Redesigning a minibinder against a DUF1653 domain-containing protein

The target is a DUF1653 domain-containing protein from Eubacteriales: MGETGGAGTENIELAGRKVLIVREIKAGEYYRHFKGGLYHVTGIAKDADTERLVVVYQALYGDEELWVRDYEEFAGEVDRKKYPDVEQRYRFEKVEEPKETNPLLLRFLDAESYEEKLELLQSWEACADDTLLESIAVSLDIVLGHGTVKEKYRQVLNCLKTMEHFETNRFR

The starting binder has 72 residues: SLPYDYSRRNRIIAYIFMDGRYIYALIRRKGDIWYVTVHNLSRREVRETREVVAELVGVSESRIEIINIRHR

In silico complex, binder last:
Amino acid sequence: MGETGGAGTENIELAGRKVLIVREIKAGEYYRHFKGGLYHVTGIAKDADTERLVVVYQALYGDEELWVRDYEEFAGEVDRKKYPDVEQRYRFEKVEEPKETNPLLLRFLDAESYEEKLELLQSWEACADDTLLESIAVSLDIVLGHGTVKEKYRQVLNCLKTMEHFETNRFR
Amino acid sequence: SLPYDYSRRNRIIAYIFMDGRYIYALIRRKGDIWYVTVHNLSRREVRETREVVAELVGVSESRIEIINIRHR
Repeated sequence: MGETGGAGTENIELAGRKVLIVREIKAGEYYRHFKGGLYHVTGIAKDADTERLVVVYQALYGDEELWVRDYEEFAGEVDRKKYPDVEQRYRFEKVEEPKETNPLLLRFLDAESYEEKLELLQSWEACADDTLLESIAVSLDIVLGHGTVKEKYRQVLNCLKTMEHFETNRFR
Repeated sequence: SLPYDYSRRNRIIAYIFMDGRYIYALIRRKGDIWYVTVHNLSRREVRETREVVAELVGVSESRIEIINIRHR
């Protein structure tokens, strides 16, 4: 679920009148459609002719098409008469940002020896960032201290050199 | 009495039941003024919409500006 409390769609009474308040949808959020697809809301726009809001969103699967839907339709609830067994309340439910795996991390994980891993890491000195170094550290079961990217790079590099040294000298 | 403090939102879409139909209202805050875009409302409907929005966001009606879009 996204924001708590009054973030949902509400039926209330104000000044003696029925009022429907539509739940809030924001650009940058990620949603799962009740049929399973993942989407990224790229924008909230206004129809130039009607001045009603629309949600602009992109599929995170298949051809990754960009779609437009009326705001209130996007924010709407699942039609329980058509879909009585769906557990999701809303047609689109907010989810956390999907994590993408860094291609450099995949190359590091696929390397089969500490010698190969060391060569890769050495080749990345200029381009390794904080996130990559932390992921590599996790894969090696080491804990990095707080510090700059260069300090973390040296810590990972030193640990990896030690691992490579023990691998090379085992049973000589 | 409201379940949520709607003055925390900068953008609210509301449908107000009035005269047998729902009136679409796009409510947006800019500084100290709340702007409400509505379509083809009568003077009475504009006044009643102002009352509803003032109660919704908890401000005096003087801080509500209705933009009544007319279509041919």

The binder's first strand pairs with a target strand, its Ile13, Tyr15 and Phe17 forming backbone hydrogen bonds with target Val22, Leu20 and Lys18. The binder's helix covers target Leu14 and Ile21, while its second strand faces target Lys46, Arg52 and Leu53.

All structures and binding outcomes here are computed, not measured. Each round tests one change to the incumbent, the best binder so far.

Ile12, in the binder's first strand, rests against target Ile21. With valine in place of Ile12, binding stays about equal: true or false? False; predicted binding is worse. Valine still touches Ile21, but being one carbon smaller, it may fill the space less well.

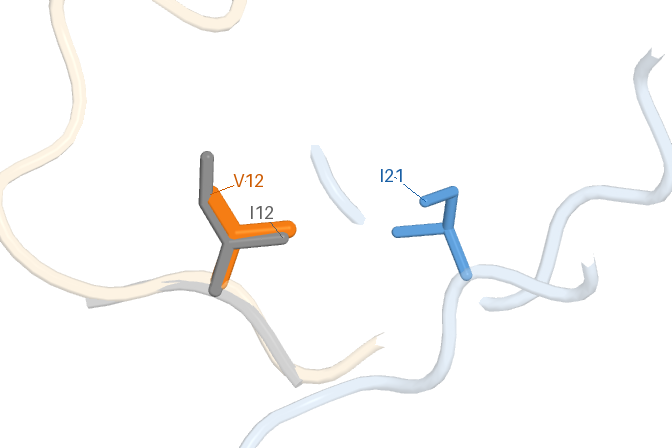
Valine in place of Ile12 beside target Ile21, with the old side chain gray, the new one orange and the target blue. These views use one predicted model apiece and draw its polar contacts as dashes; some don't hold up in repeat predictions, and the text doesn't count them.

Leu56, on the binder's helix, touches target Leu14 and Ile21. Does valine in place of Leu56 leave affinity intact? No, predicted affinity drops. Valine keeps Leu14 but loses Ile21, and is probably too short to span both.

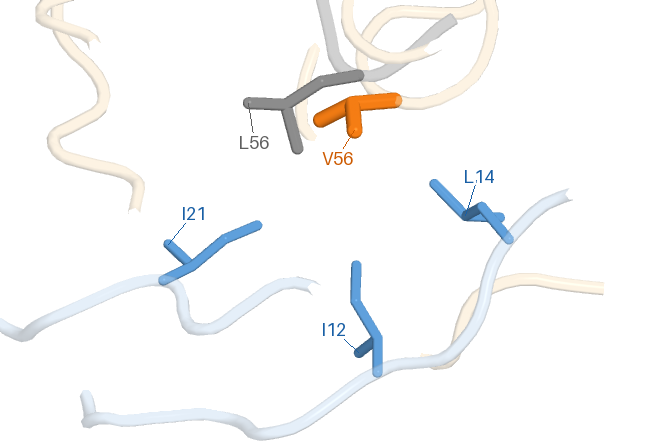
Valine in place of Leu56, with target Ile12, Leu14 and Ile21.

His71, near the binder's end, only grazes target Asp49. Is the binder worse with asparagine in place of His71? No, modelled binding is about the same, and the incumbent stays. Asparagine makes no lasting contact, but there seems little to lose here.

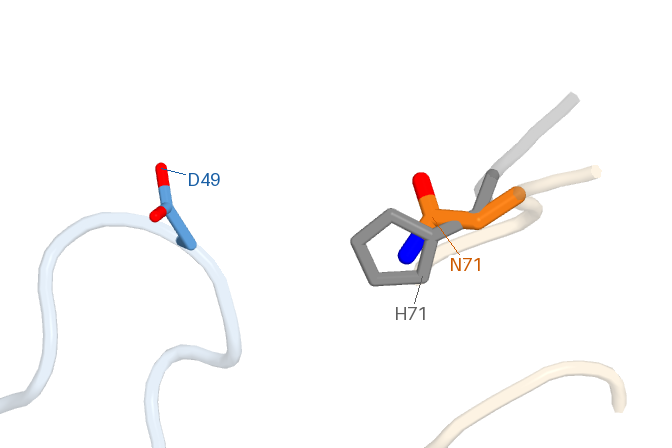
Asparagine in place of His71, with target Asp49.

Arg28, in the binder's second strand, sits near target Lys46, another positive charge. What does glutamate in place of Arg28 do? It enhances predicted binding, and this variant becomes the incumbent. Glutamate forms a salt bridge with Lys46, so the gain plausibly comes from trading repulsion for attraction.

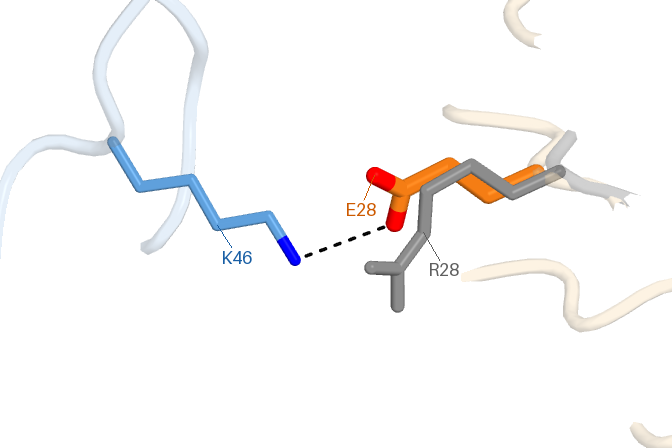
Glutamate in place of Arg28, with target Lys46.

Binder Ile12 still leans on target Ile21. Is threonine in place of Ile12 a gain, a loss or neutral? A predicted loss. Threonine keeps the contact, but binder Arg9 loses its hydrogen bond to the backbone of target Val22. Like valine, threonine is smaller than isoleucine, suggesting that hydrophobic bulk matters here.

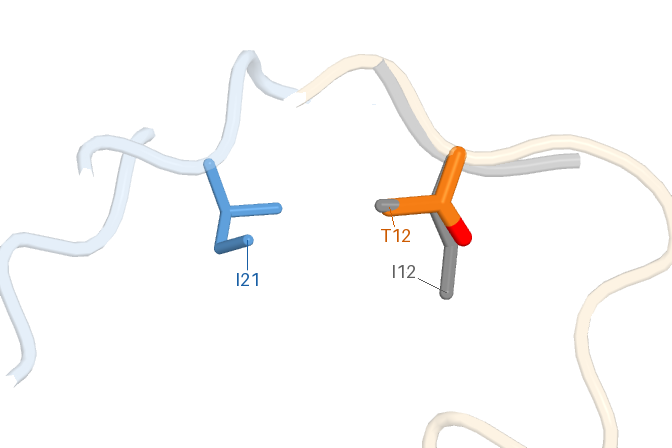
Threonine in place of Ile12, with target Ile21.

Leu26, in the binder's second strand, nestles against target Leu53. Valine in place of Leu26: keep or toss? Toss; predicted binding is far worse. Valine hardly reaches Leu53, and binder Tyr15 loses its hydrogen bond to target Arg52. The shorter side chain probably leaves a gap in the hydrophobic packing.

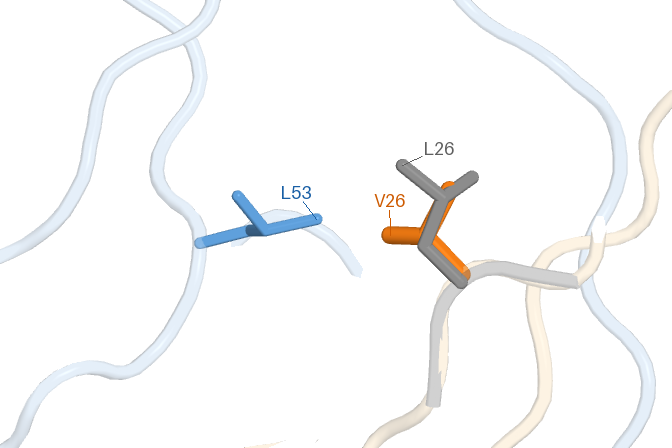
Valine in place of Leu26, with target Leu53.

Ile33, in the binder's third strand, has no stable contact with the target. Is it true that threonine in place of Ile33 gives about equal binding? True, as modelled, so the incumbent stands. Threonine finds no partner either, which likely explains the tolerance.

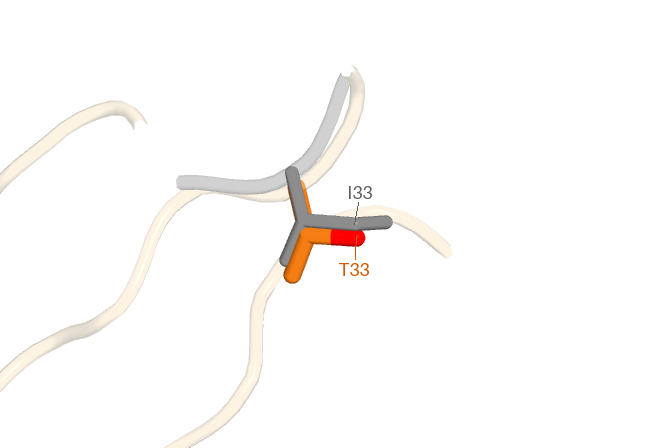
Threonine in place of Ile33, with no target residue near enough to show.

Binder Glu28 pairs with target Lys46. Does affinity hold with lysine in place of Glu28? No, computed affinity falls. Like charges face each other again, and binder Ile69 loses contact with target Glu51; either could contribute.

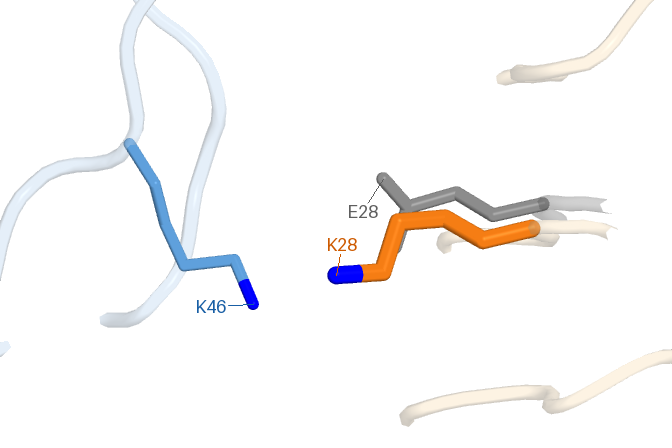
Lysine in place of Glu28, with target Lys46.

Glu48, on the binder's helix, forms a salt bridge with target Arg17. Does methionine in place of Glu48 make a worse binder? No, expected binding is much the same, and the incumbent remains. Methionine lies against Arg17 instead, and the salt bridge may be worth little.

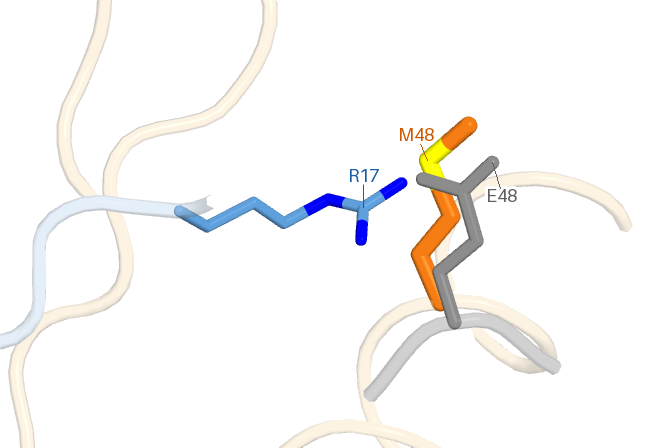
Methionine in place of Glu48, with target Arg17.

Arg11, in the binder's first strand, lies against target Ile44 and Leu53. How does lysine in place of Arg11 affect binding? It leaves predicted binding essentially unchanged and is not adopted. Lysine touches only Leu53, but as another long, positive side chain it probably plays a similar part.

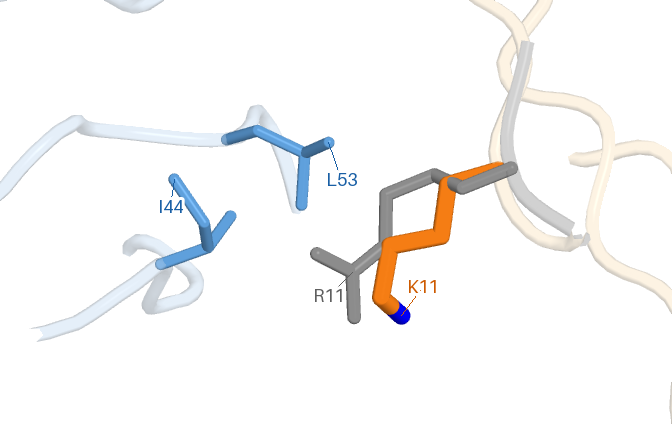
Lysine in place of Arg11, with target Ile44 and Leu53.

Tyr22, in the binder's second strand, just brushes target Lys18. Would you label isoleucine in place of Tyr22 a gain, a loss or neutral? Neutral, by prediction, so tyrosine stays. Isoleucine has no regular partner, and contacts with target Arg17 reshuffle, including a new salt bridge from binder Asp19, without evident benefit.

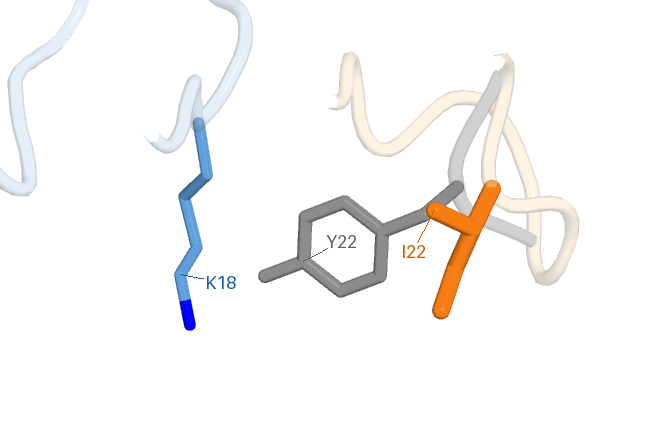
Isoleucine in place of Tyr22, with target Lys18.

Binder Glu48 still bridges to target Arg17. Should we keep or toss glycine in place of Glu48? Either would do; modelled binding is about the same, and the incumbent carries on. Glycine scarcely meets Arg17, while binder Val52 now touches it. This salt bridge again looks dispensable.

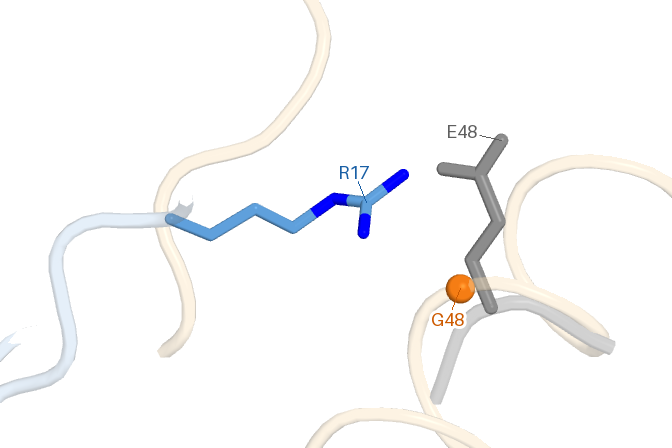
Glycine in place of Glu48, with target Arg17.

Binder Arg11 holds a charge beside the target's hydrophobic Ile44 and Leu53. With leucine in place of Arg11, binding matches the incumbent's: true or false? False; it is predicted to bind better and becomes the incumbent. Leucine touches only Leu53, as lysine does, so the advantage may lie in being nonpolar. Other contacts shift too and may contribute: binder Tyr6 gains a hydrogen bond to target Glu10, and binder Tyr22 meets target Leu20.

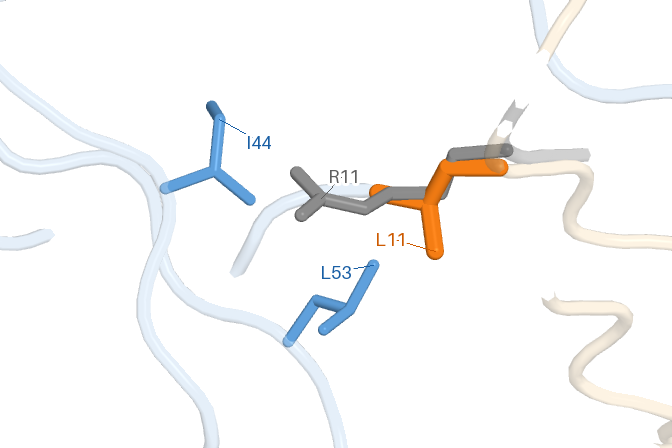
Leucine in place of Arg11, with target Ile44 and Leu53.

In this incumbent, Glu28 retains its salt bridge to target Lys46. Does arginine in place of Glu28 leave affinity intact? Yes, predicted affinity is about the same, though glutamate stays. Like charges are neighbors once more, so the contacts do not explain the result. The charge preference may depend on the rest of the binder, which now carries Leu11.

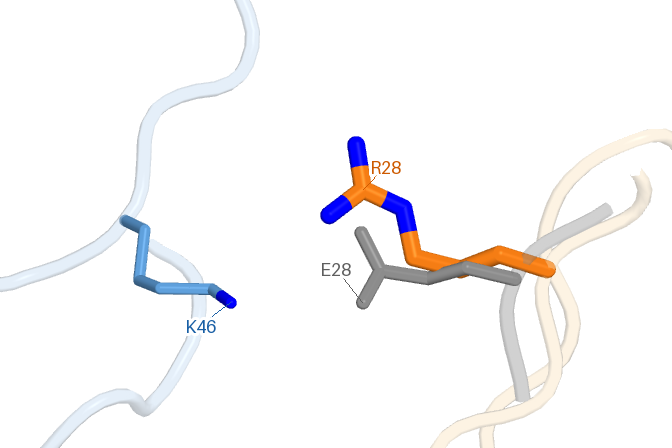
Arginine in place of Glu28, with target Lys46.

Ala14, in the binder's first strand, lightly touches target Val19, Leu20 and Ile21. Is the binder worse with tyrosine in place of Ala14? Yes, it is predicted to bind far worse. Tyrosine presses against Val19 and Ile21, so contact actually increases. Its large ring may crowd the paired strands.

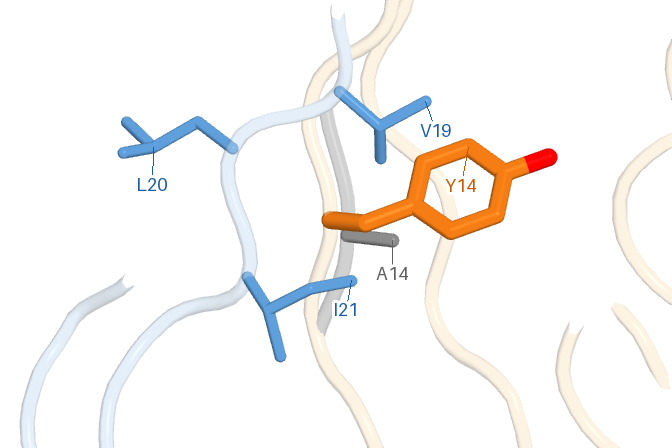
Tyrosine in place of Ala14, with target Val19, Leu20 and Ile21.

The binder's own Glu51, on the helix, makes no persistent target contact. What does arginine in place of Glu51 do? It leaves computed binding about level, and the incumbent holds. Arginine does not engage the target either, so charge probably matters little here.

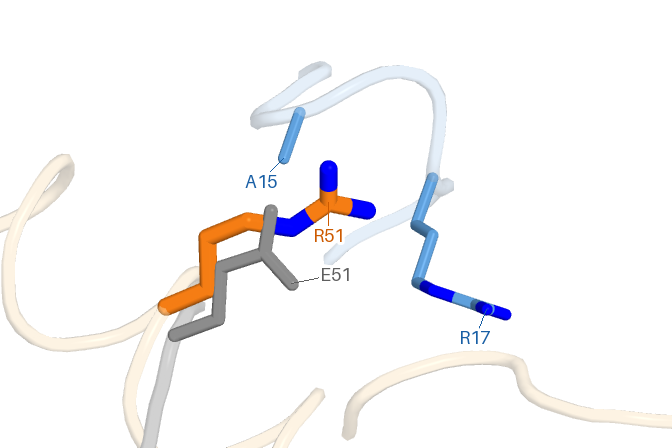
Arginine in place of binder Glu51, with target Ala15 and Arg17.

Arg9, in a binder loop, hydrogen-bonds to the backbone of target Val22 and forms a salt bridge with target Glu24. Is histidine in place of Arg9 a gain, a loss or neutral? A loss in predicted binding. Histidine touches and hydrogen-bonds to Glu24, but the salt bridge and backbone bond disappear, likely because it is shorter and mostly uncharged.

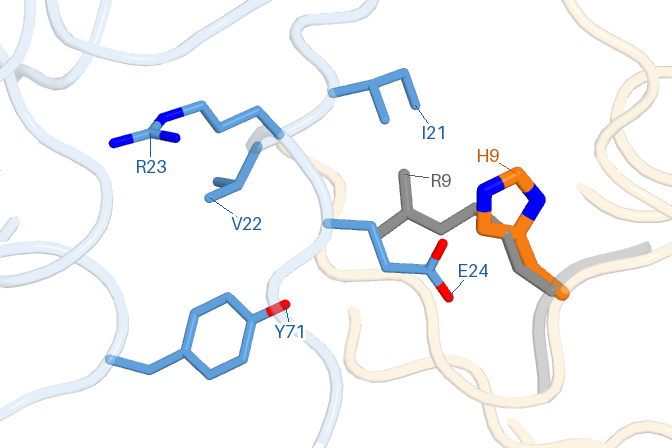
Histidine in place of Arg9, with target residues including Val22 and Glu24.

Binder Leu56 spans target Leu14 and Ile21. Isoleucine in place of Leu56: keep or toss? Either; expected binding hardly moves, and leucine stays. Unlike valine, isoleucine reaches both partners, suggesting that size matters more here than branching.

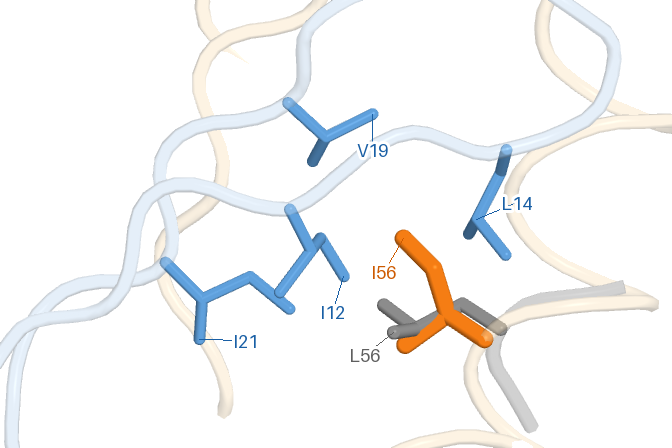
Isoleucine in place of Leu56, with target Ile12, Leu14, Val19 and Ile21.

The best design carries leucine in place of Arg11 and glutamate in place of Arg28, and is predicted to bind far better than the start, with a confidently modelled interface: SLPYDYSRRNLIIAYIFMDGRYIYALIERKGDIWYVTVHNLSRREVRETREVVAELVGVSESRIEIINIRHR

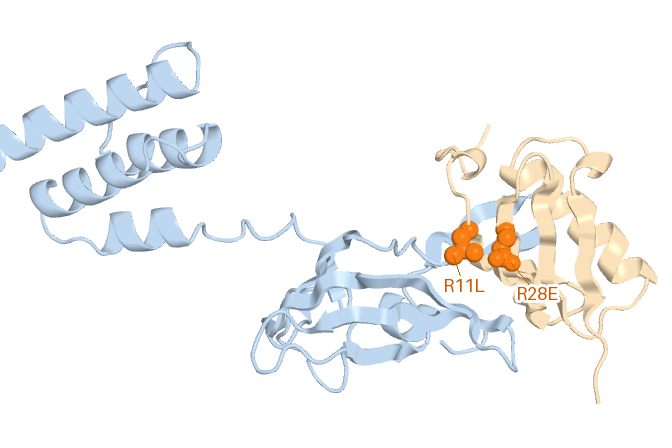
The final complex, with the target pale blue, the binder pale orange, and the changed side chains Leu11 and Glu28 as orange spheres.

The predictions favor a binder that pairs with the target's strand through Ile13, Tyr15 and Phe17, although no round changes those three. Around them, they favor a small side chain at binder position 14, isoleucine at 12 against target Ile21, leucines at 11 and 26 against target Leu53, and leucine or isoleucine at 56 to span target Leu14 and Ile21.

Among the binder's charged residues, arginine at 9 is favored for reaching target Val22 and Glu24. Glutamate at 28 suits target Lys46, though its edge over arginine disappears with Leu11 present. Binder positions 22, 33, 48, 51 and 71 tolerate the changes tried. The predictions argue against smaller side chains at 12 and 56, histidine at 9 and lysine at 28, and most strongly against shortening Leu26 to valine or putting a bulky tyrosine at 14.